A methionine, with an arginine close by on either side, marks a surface loop of the DUF4397 domain-containing protein from Lachnospiraceae. This loop and its neighboring strands form the site approached here by a nanobody. Every structure and every change in binding described below comes from computational prediction, and none from experiment.

The target sequence, which may be one domain of the protein, is: MMDFDQEDYGLIADSEEERSIGPFARVRFMHAASGYGPMNIHVDDLAVNQLNFGTASTFATIPDGFAMVTISSSRMPRVALIRRNMLFPAGSVLTAVIVNSPDGLDLKLIPEL

The starting nanobody is: QVQLVESGGGLVQAGGSLRLSCAASGSISSDNFMGWYRQAPGKQRELVATIDIDGETDYADSVKGRFTISRDNAKNTVYLQMNSLKPEDTAVYYCRHGEYDGAVYYAYWGQGTQVTVSS

The two are predicted to dock like this:
């Protein structure tokens, strides 16, 4: 009989893939762009859906380094309002704020500490 | 590379109508979307209407029911029919074209066309 001991099964499968990764960044998104409806945000594999004006998402952990950020209207998710390669420094904790700008929308990364 | 040529702006009295056109030319991806933005003096540029390659549309609340966006895919041209115009619609109107070519995204802006609505 083979029992799944904690040492044999859970520790090997998931934790070993994460051991080689470097530091992380933590990010949340805040929708501060008046006149726009709910937004969808993608950062590589991370997705935030239906982010309403005046609200912020929870924090998510992503790898450090460059990542492609795409912001779209939740009503037309394939229409990119912003698509930008952005740097997420190792160990950083950031609020990414979506704001009105002279060119429509802008995205500003603000360090929390 | 995509070039955008806007036309149809002008002066109109309140309650009137205008039709804007924006023709896209050059090397155009089949995975594209087009739209209209506007910028009034002293204000930020705002989205007015957008349309994707399949004809799906969205509008700013301030123009719903008065403005209609449409496109002719064979001509790569987008139109904005503006009815029941109000003085607050006075702005420079900009065409935007966005497209995907594989994983790469491109966005282009027109030079703008002035719309002035007199009371």
């Amino acid at each position: 009989m083979m029992d799944f001991d904690q040492e044999d099964y859970g520790l090997i499968a998931d934790s070993e893939e994460e051991r080689s990764i470097g530091p992380f960044a933590r990010v949340r998104f805040m929708h501060a762009a008046s006149g726009y409806g709910p937004m969808n945000i993608h950062v590589d594999d991370l997705a935030v859906n239906q982010l309403n004006f005046g609200t912020a998402s929870t924090f998510a952990t992503i790898p450090d380094g460059f990542a492609m950020v795409t912001i779209s209207s939740s009503r037309m998710p394939r229409v990119a309002l912003i698509r930008r390669n952005m740097l997420f420094p190792a160990g950083s904790v950031l609020t990414a704020v979506i704001v009105n700008s002279p060119d429509g929308l802008d995205l500003k990364l603000i360090p929390e500490l | 590379q995509v070039q955008l040529v806007e036309s149809g702006g002008g002066l109109v009295q309140a309650g009137g109508s205008l039709r804007l056109s924006c023709a896209a030319s050059g090397s155009i991806s089949s995975d594209n979307f087009m739209g209209w933005y506007r910028q009034a003096p002293g204000k930020q540029r705002e989205l007015v209407a957008t349309i994707d390659i399949d004809g799906e549309t969205d509008y700013a609340d301030s123009v719903k029911g008065r403005f209609t966006i449409s496109r002719d895919n064979a001509k790569n041209t987008v139109y904005l029919q503006m009815n029941s115009l109000k003085p607050e619609d006075t702005a420079v109107y900009y065409c935007r074209h966005g497209e995907y070519d594989g994983a790469v995204y491109y966005a282009y802006w027109g030079q703008g066309t002035q719309v002035t609505v007199s009371s």

Residues are numbered sequentially along each chain, not by an antibody scheme, and all mutations are in the binder. At the start, binder T50, D52 and D58 of CDR2 surround target M76, and D58 forms a salt bridge with target R75. Binder F33 of CDR1 lies against target V79 and A80, while Y100 and Y105 of CDR3 reach target R83. In the framework, L47 rests on target Y36. This design is the current lead until a variant ranks better.

Trial 1 makes E56D in CDR2, and the ranking is essentially unchanged. Either acid only grazes target M76, so shortening the side chain alters little here. The starting design is retained.

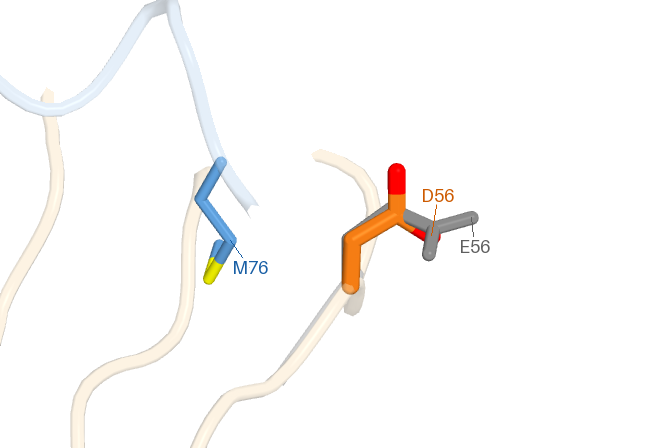
E56D beside target M76, with the old side chain in gray, the new one in orange and target residues in blue. The close-ups each come from a single predicted structure, whose polar contacts are dashed; the text follows the consensus of the predictions, so the two can differ.

In trial 2, D31N+D58E+Y106P ranks worse. Of the original residues, only binder D58 is closely engaged, with target R75 and M76. The variant cannot be placed reliably on the target, so contacts cannot show which mutation is responsible.

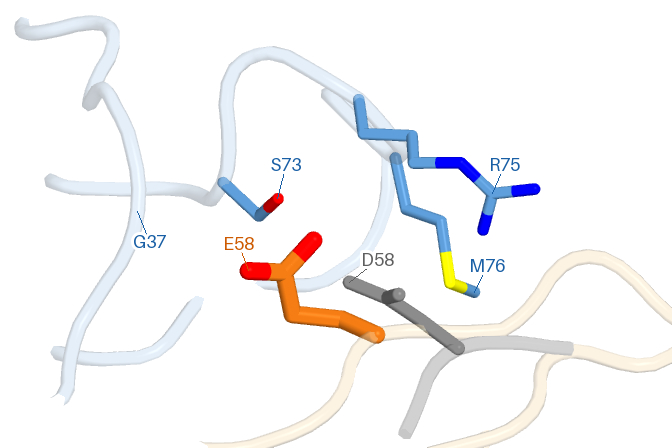
D58E with target G37, S73, R75 and M76.

Trial 3, D58F, is computed to be unfavorable. Again no dependable binding geometry emerges. Phenylalanine cannot replace the aspartate's salt bridge with target R75, which suggests that charge matters at this position.

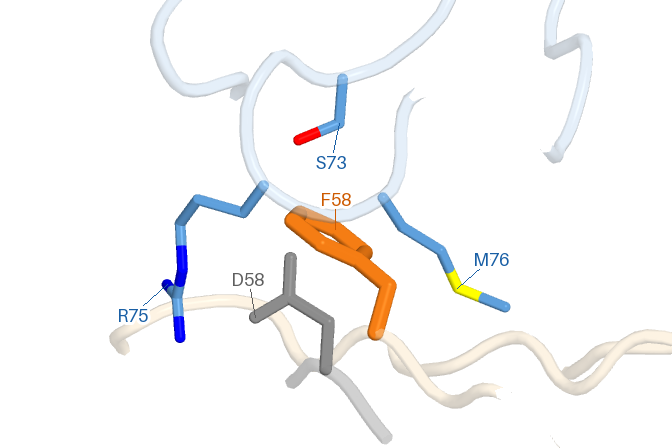
D58F with target S73, R75 and M76.

T50L+E56D, in trial 4, ranks better and becomes the current lead. Where binder T50 met only target M76, leucine also reaches target L81, and binder D56 now settles against the methionine. The nanobody shifts, its F33 moving from target A80 to L81 and its Y37 gaining a hydrogen bond to target Y36. Since E56D alone was neutral, the likelier cause is the leucine, whose larger nonpolar side chain suits this hydrophobic patch, although the two may cooperate.

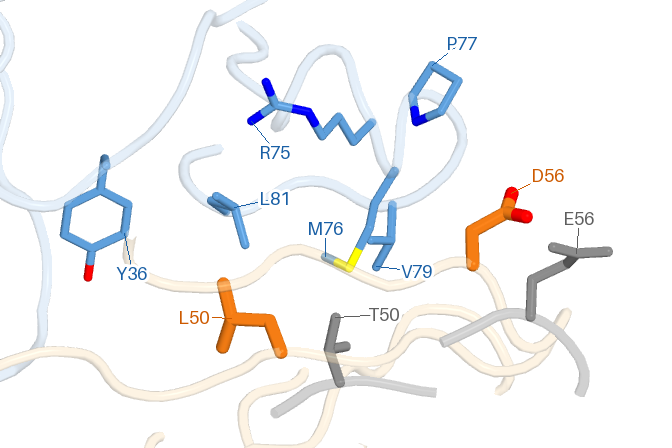
T50L+E56D among target Y36, R75, M76, P77, V79 and L81.

Trial 5 introduces D52F+T57W+A107K and ranks far worse. In the current lead, binder D52 lies against target V79, binder T57 skims the methionine loop, and binder A107 has no stable contact. Two new aromatic rings may crowd CDR2, but without a reliable model of the complex this is conjecture.

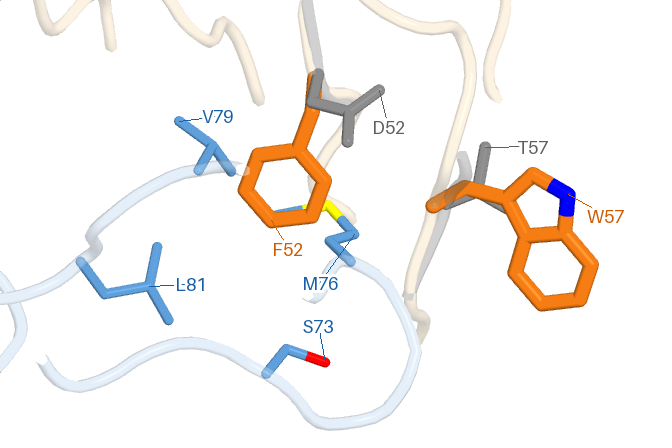
D52F and T57W laid onto the earlier design's pose, with target S73, M76, V79 and L81.

In trial 6, D58E is computed to be favorable and is carried forward. Glutamate keeps the salt bridge with target R75, the hydrogen bond to target S73 and the contact with target M76. It adds a hydrogen bond to the backbone of target G37, plausibly through the reach of its extra methylene. The same mutation was part of an unfavorable set in trial 2, with other partners and before the nanobody shifted.

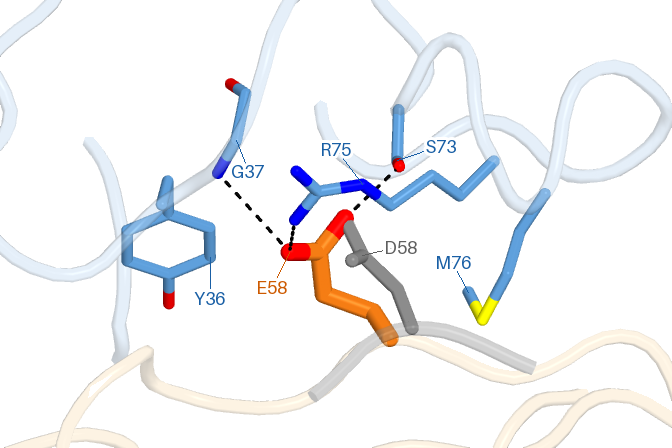
D58E with target Y36, G37, S73, R75 and M76.

Trial 7, D56E+G102Q, ranks far worse. Binder residue 56 draws back from target M76, and the backbone hydrogen bond from binder G102 to target R83 disappears. Binder D31 also loses its salt bridge with that arginine, and binder Y100 its hold on target L81. Glycine may allow a CDR3 shape that glutamine disfavors, though the two mutations are not separated.

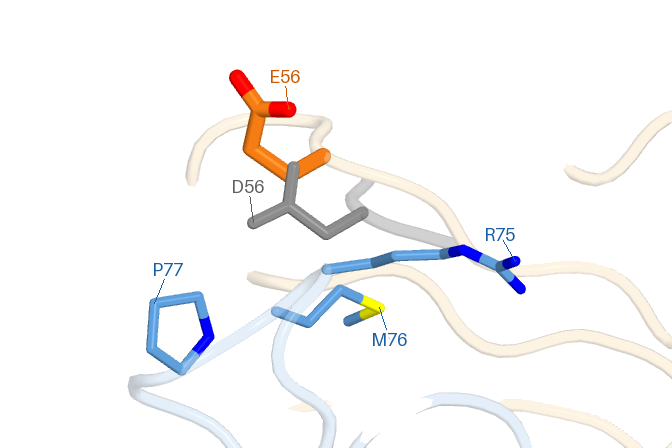
D56E near target R75, M76 and P77.

D56I+E58D, in trial 8, is computed to be strongly unfavorable. Isoleucine still contacts target M76, but the shorter acid at binder position 58 loses both the bond to target G37 and the salt bridge with target R75. Binder D31 and G102 also release target R83. Reversing the previous gain probably accounts for part of the decline.

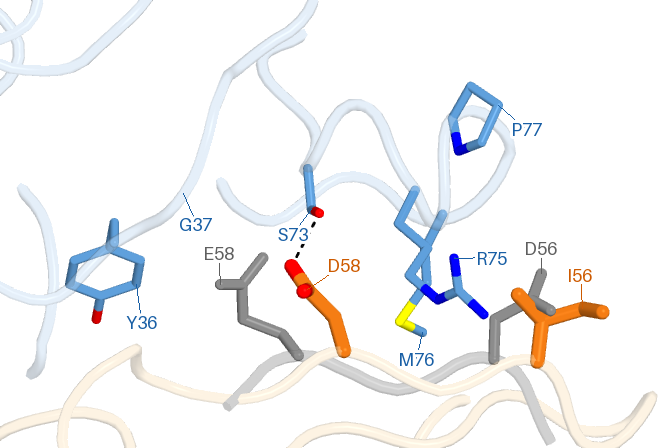
D56I+E58D with target Y36, G37, S73, R75, M76 and P77.

Trial 9 makes Y100W in CDR3, which ranks worse. The tyrosine lies along target A80 through R83 and hydrogen bonds to the backbone of target L81 and R83. Tryptophan retains only the contact with R83, and binder D31, G102 and A103 lose contacts too. In these surroundings, the larger ring appears to fit the strand poorly.

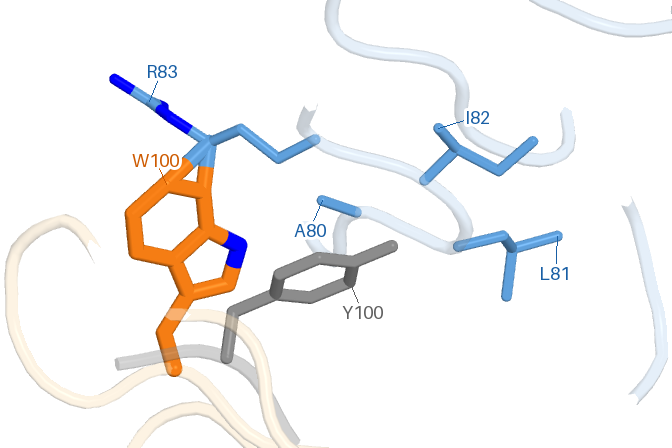
Y100W beside target A80, L81, I82 and R83.

With D52Y+R96Y+Y105T, trial 10 ranks far worse. The mutations replace the binder arginine that bonds to the backbone of target D103, a tyrosine that brushes the same residue, and the aspartate beside target V79. No trustworthy placement results, leaving the cause unresolved.

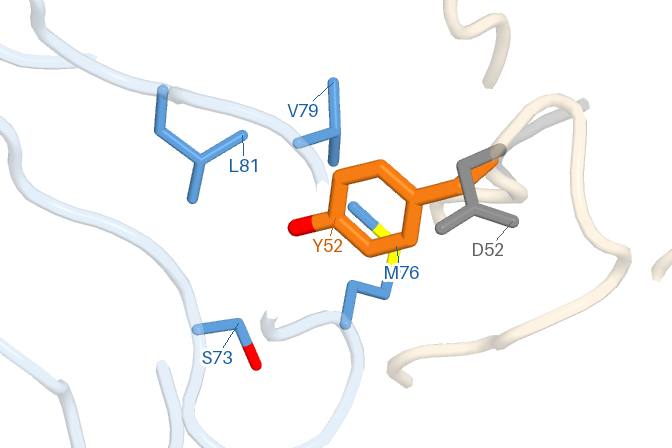
D52Y laid onto the earlier design's pose, with target S73, M76, V79 and L81.

Trial 11, Y100F, is computed to be unfavorable. Phenylalanine still touches target A80 and R83, but lacks the backbone hydrogen bonds and the contacts with target L81 and I82. Because only a hydroxyl is removed, that group seems to help seat the tyrosine along the strand.

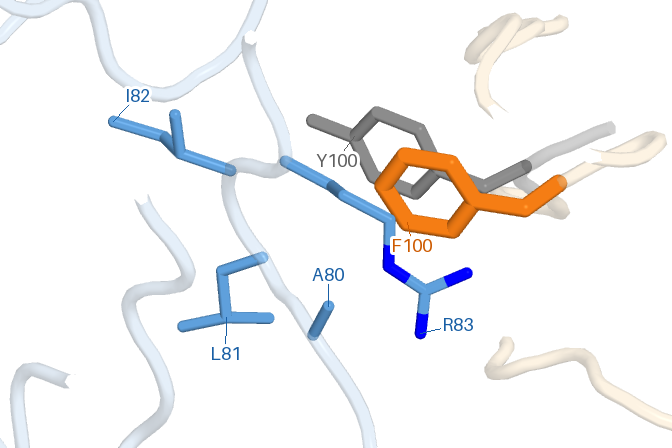
Y100F beside target A80, L81, I82 and R83.

Y105N ranks worse in trial 12. Whereas the tyrosine hardly meets target D103, asparagine bonds to the backbone of target A80 and R83 and lies against target I82 and R83. However, binder Y100 loses target L81, and binder D31 loses its salt bridge. The new contacts apparently displace more useful ones on the same strand.

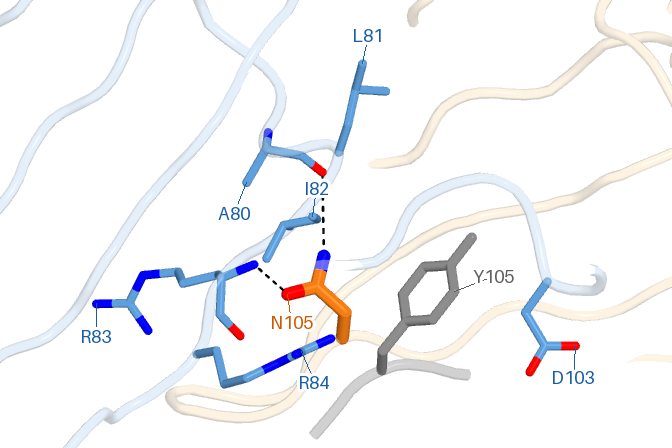
Y105N with target A80, L81, I82, R83, R84 and D103.

Trial 13 combines D52E+Y105H and is computed to be strongly unfavorable. Binder residue 52 leaves target V79 for M76 and a salt bridge with R78, while the histidine finds no lasting partner. The nanobody moves, and its D31 switches from target R83 to R78. The contacts of binder F33 with target L81 and binder Y37 with target Y36 gained in trial 4 are lost, which may outweigh the new charge pairs.

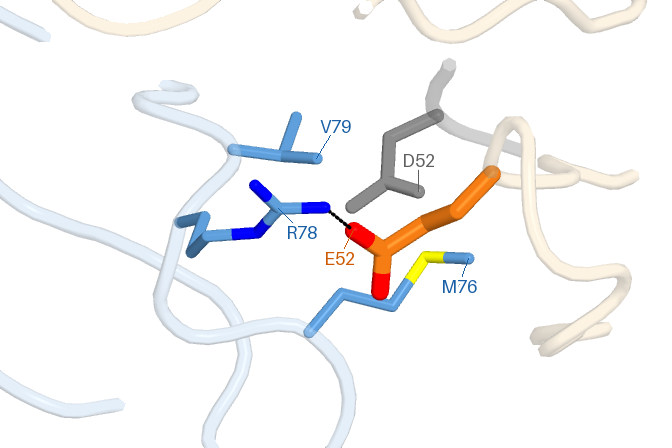
D52E with target M76, R78 and V79.

In trial 14, E58W ranks worse. Tryptophan lies against target Y36, R75 and M76 and still bonds to target S73, but gives up the salt bridge and the bond to target G37. The nanobody again shifts, at a cost to its D31, F33 and Y37 contacts. Added bulk seems a poor substitute for the carboxylate.

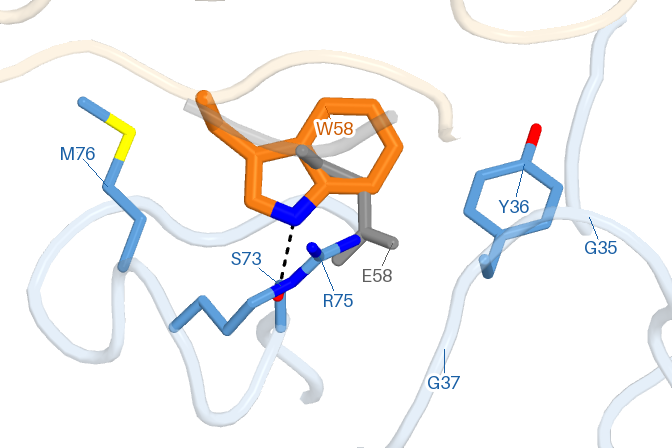
E58W among target G35, Y36, G37, S73, R75 and M76.

Trial 15, D54H in CDR2, ranks better and becomes the current lead. The aspartate's salt bridge with target R78 gives way to histidine packing against that arginine, and binder D56 takes over the charge pairing. The likely benefit is that the arginine now has both a ring to lie against and an acidic partner.

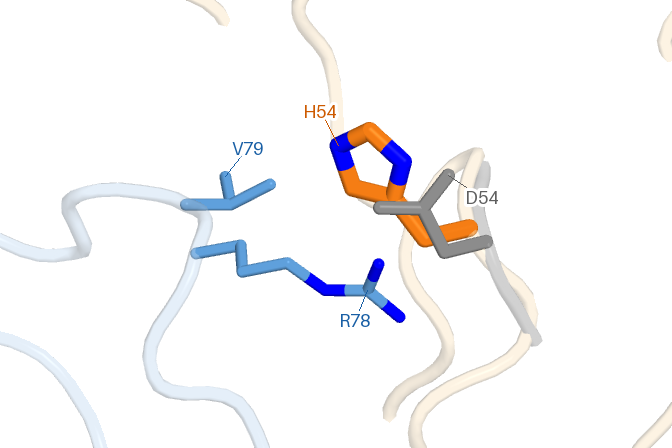
D54H beside target R78 and V79.

E58Q, in trial 16, ranks far worse. Glutamine preserves the hydrogen bond to target S73 but none of the contacts with target G37, R75 or M76. Since the amide is nearly the size of the acid, this is the clearest indication that the position benefits from negative charge.

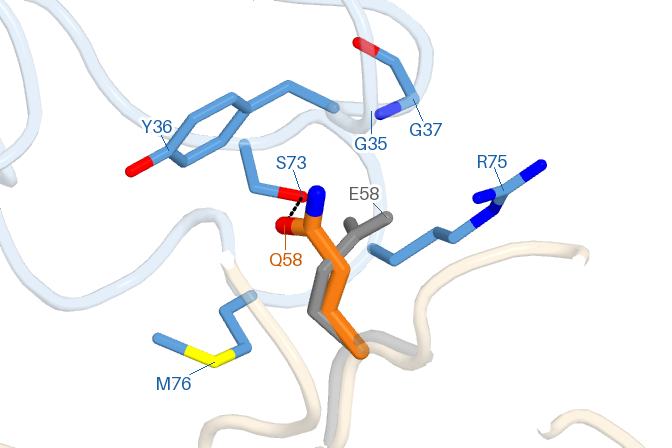
E58Q among target G35, Y36, G37, S73, R75 and M76.

Trial 17 makes D31N+H54D+A103V, a set computed to be strongly unfavorable. Neutral asparagine gives up the salt bridge with target R83, the restored aspartate takes target R78 back from binder D56, and valine loses the alanine's contact with target M68. Any of these changes could contribute.

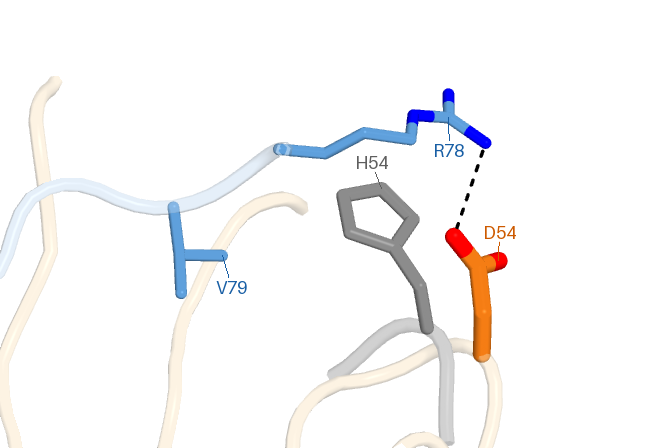
H54D beside target R78 and V79.

In trial 18, D56L ranks worse. Leucine maintains the contact with target M76 but cannot form the salt bridge with target R78. Despite the neighboring methionine, charge appears more useful here than additional nonpolar surface.

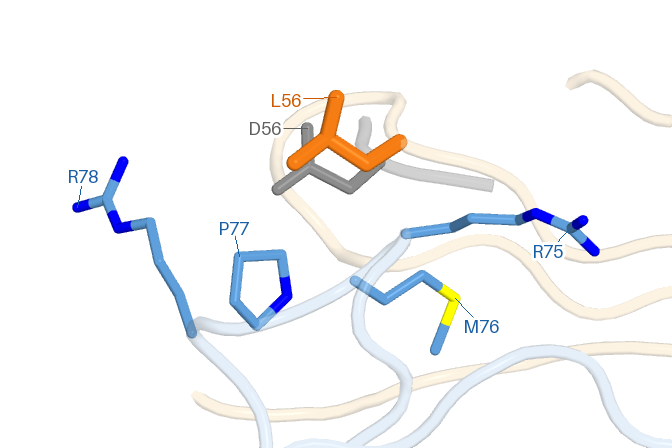
D56L with target R75, M76, P77 and R78.

Trial 19, D31E+Y100W+Y105D, is computed to be favorable and is kept. Binder E31 preserves the salt bridge with target R83 and also reaches target V79. Tryptophan gives up the tyrosine's backbone bonds and lies against target M68 and R83, while binder D105, replacing a scarcely engaged tyrosine, contacts that arginine and bonds to its backbone. Binder G102 and A103 lose their contacts with these two target residues. Y100W alone ranked worse on an earlier lead, so its value probably depends on its neighbors, with D105 perhaps supplying the backbone bond that it lacks.

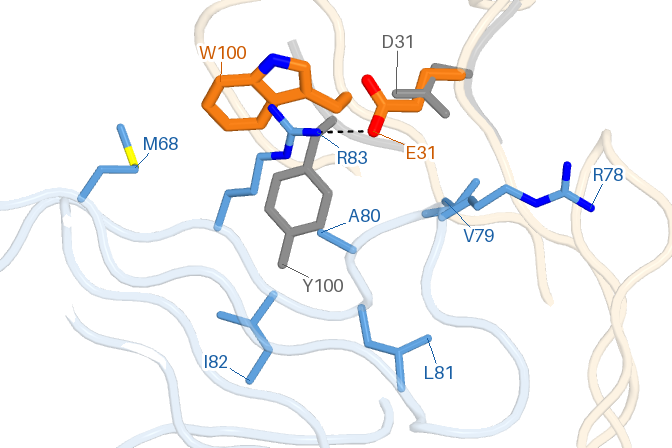
Y100W and D31E with target M68, R78, V79, A80, L81, I82 and R83.

This last variant is the best design overall. It carries D31E+T50L+D54H+E56D+D58E+Y100W+Y105D, ranks far better than the start, and has a confidently predicted interface.

Its sequence is: QVQLVESGGGLVQAGGSLRLSCAASGSISSENFMGWYRQAPGKQRELVALIDIHGDTEYADSVKGRFTISRDNAKNTVYLQMNSLKPEDTAVYYCRHGEWDGAVDYAYWGQGTQVTVSS

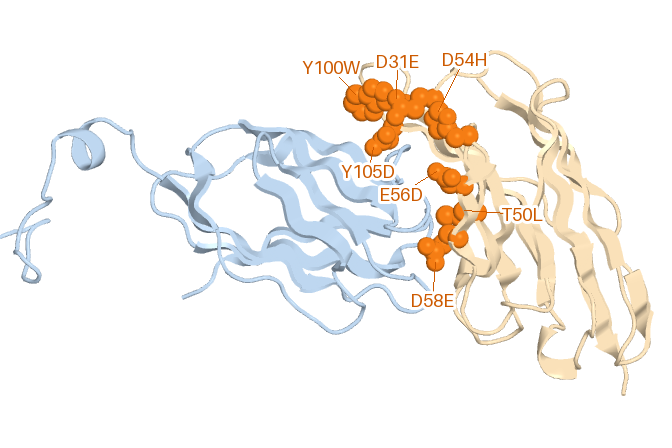
The final complex, with the target in pale blue, the binder in pale orange and side chains that differ from the start as orange spheres.

The predictions favor a binder that covers the hydrophobic center of this site and places acids at the arginines around it. Binder F33 and L50 supply nonpolar surface for the patch formed by target M76, V79 and L81. Binder position 58 is best served by glutamate, with the charge to pair with target R75 and the length to reach target G37. Target R78 is matched by histidine at binder position 54 and aspartate at 56, and target R83 by binder E31, W100 and D105, which are supported only as a group. At the flank, binder Y37 and L47 hold target Y36, while binder R96, A107 and W109 meet target D103.

The predictions disfavor neutral or aromatic residues at binder position 58, a nonpolar replacement for the acid at 56, and the isolated substitutions tried at 100 and 105. Larger side chains at binder position 52 also fare poorly, although they appear only alongside other mutations. More generally, a new contact tends not to improve predicted binding when it comes at the expense of the existing hold on target L81 and R83.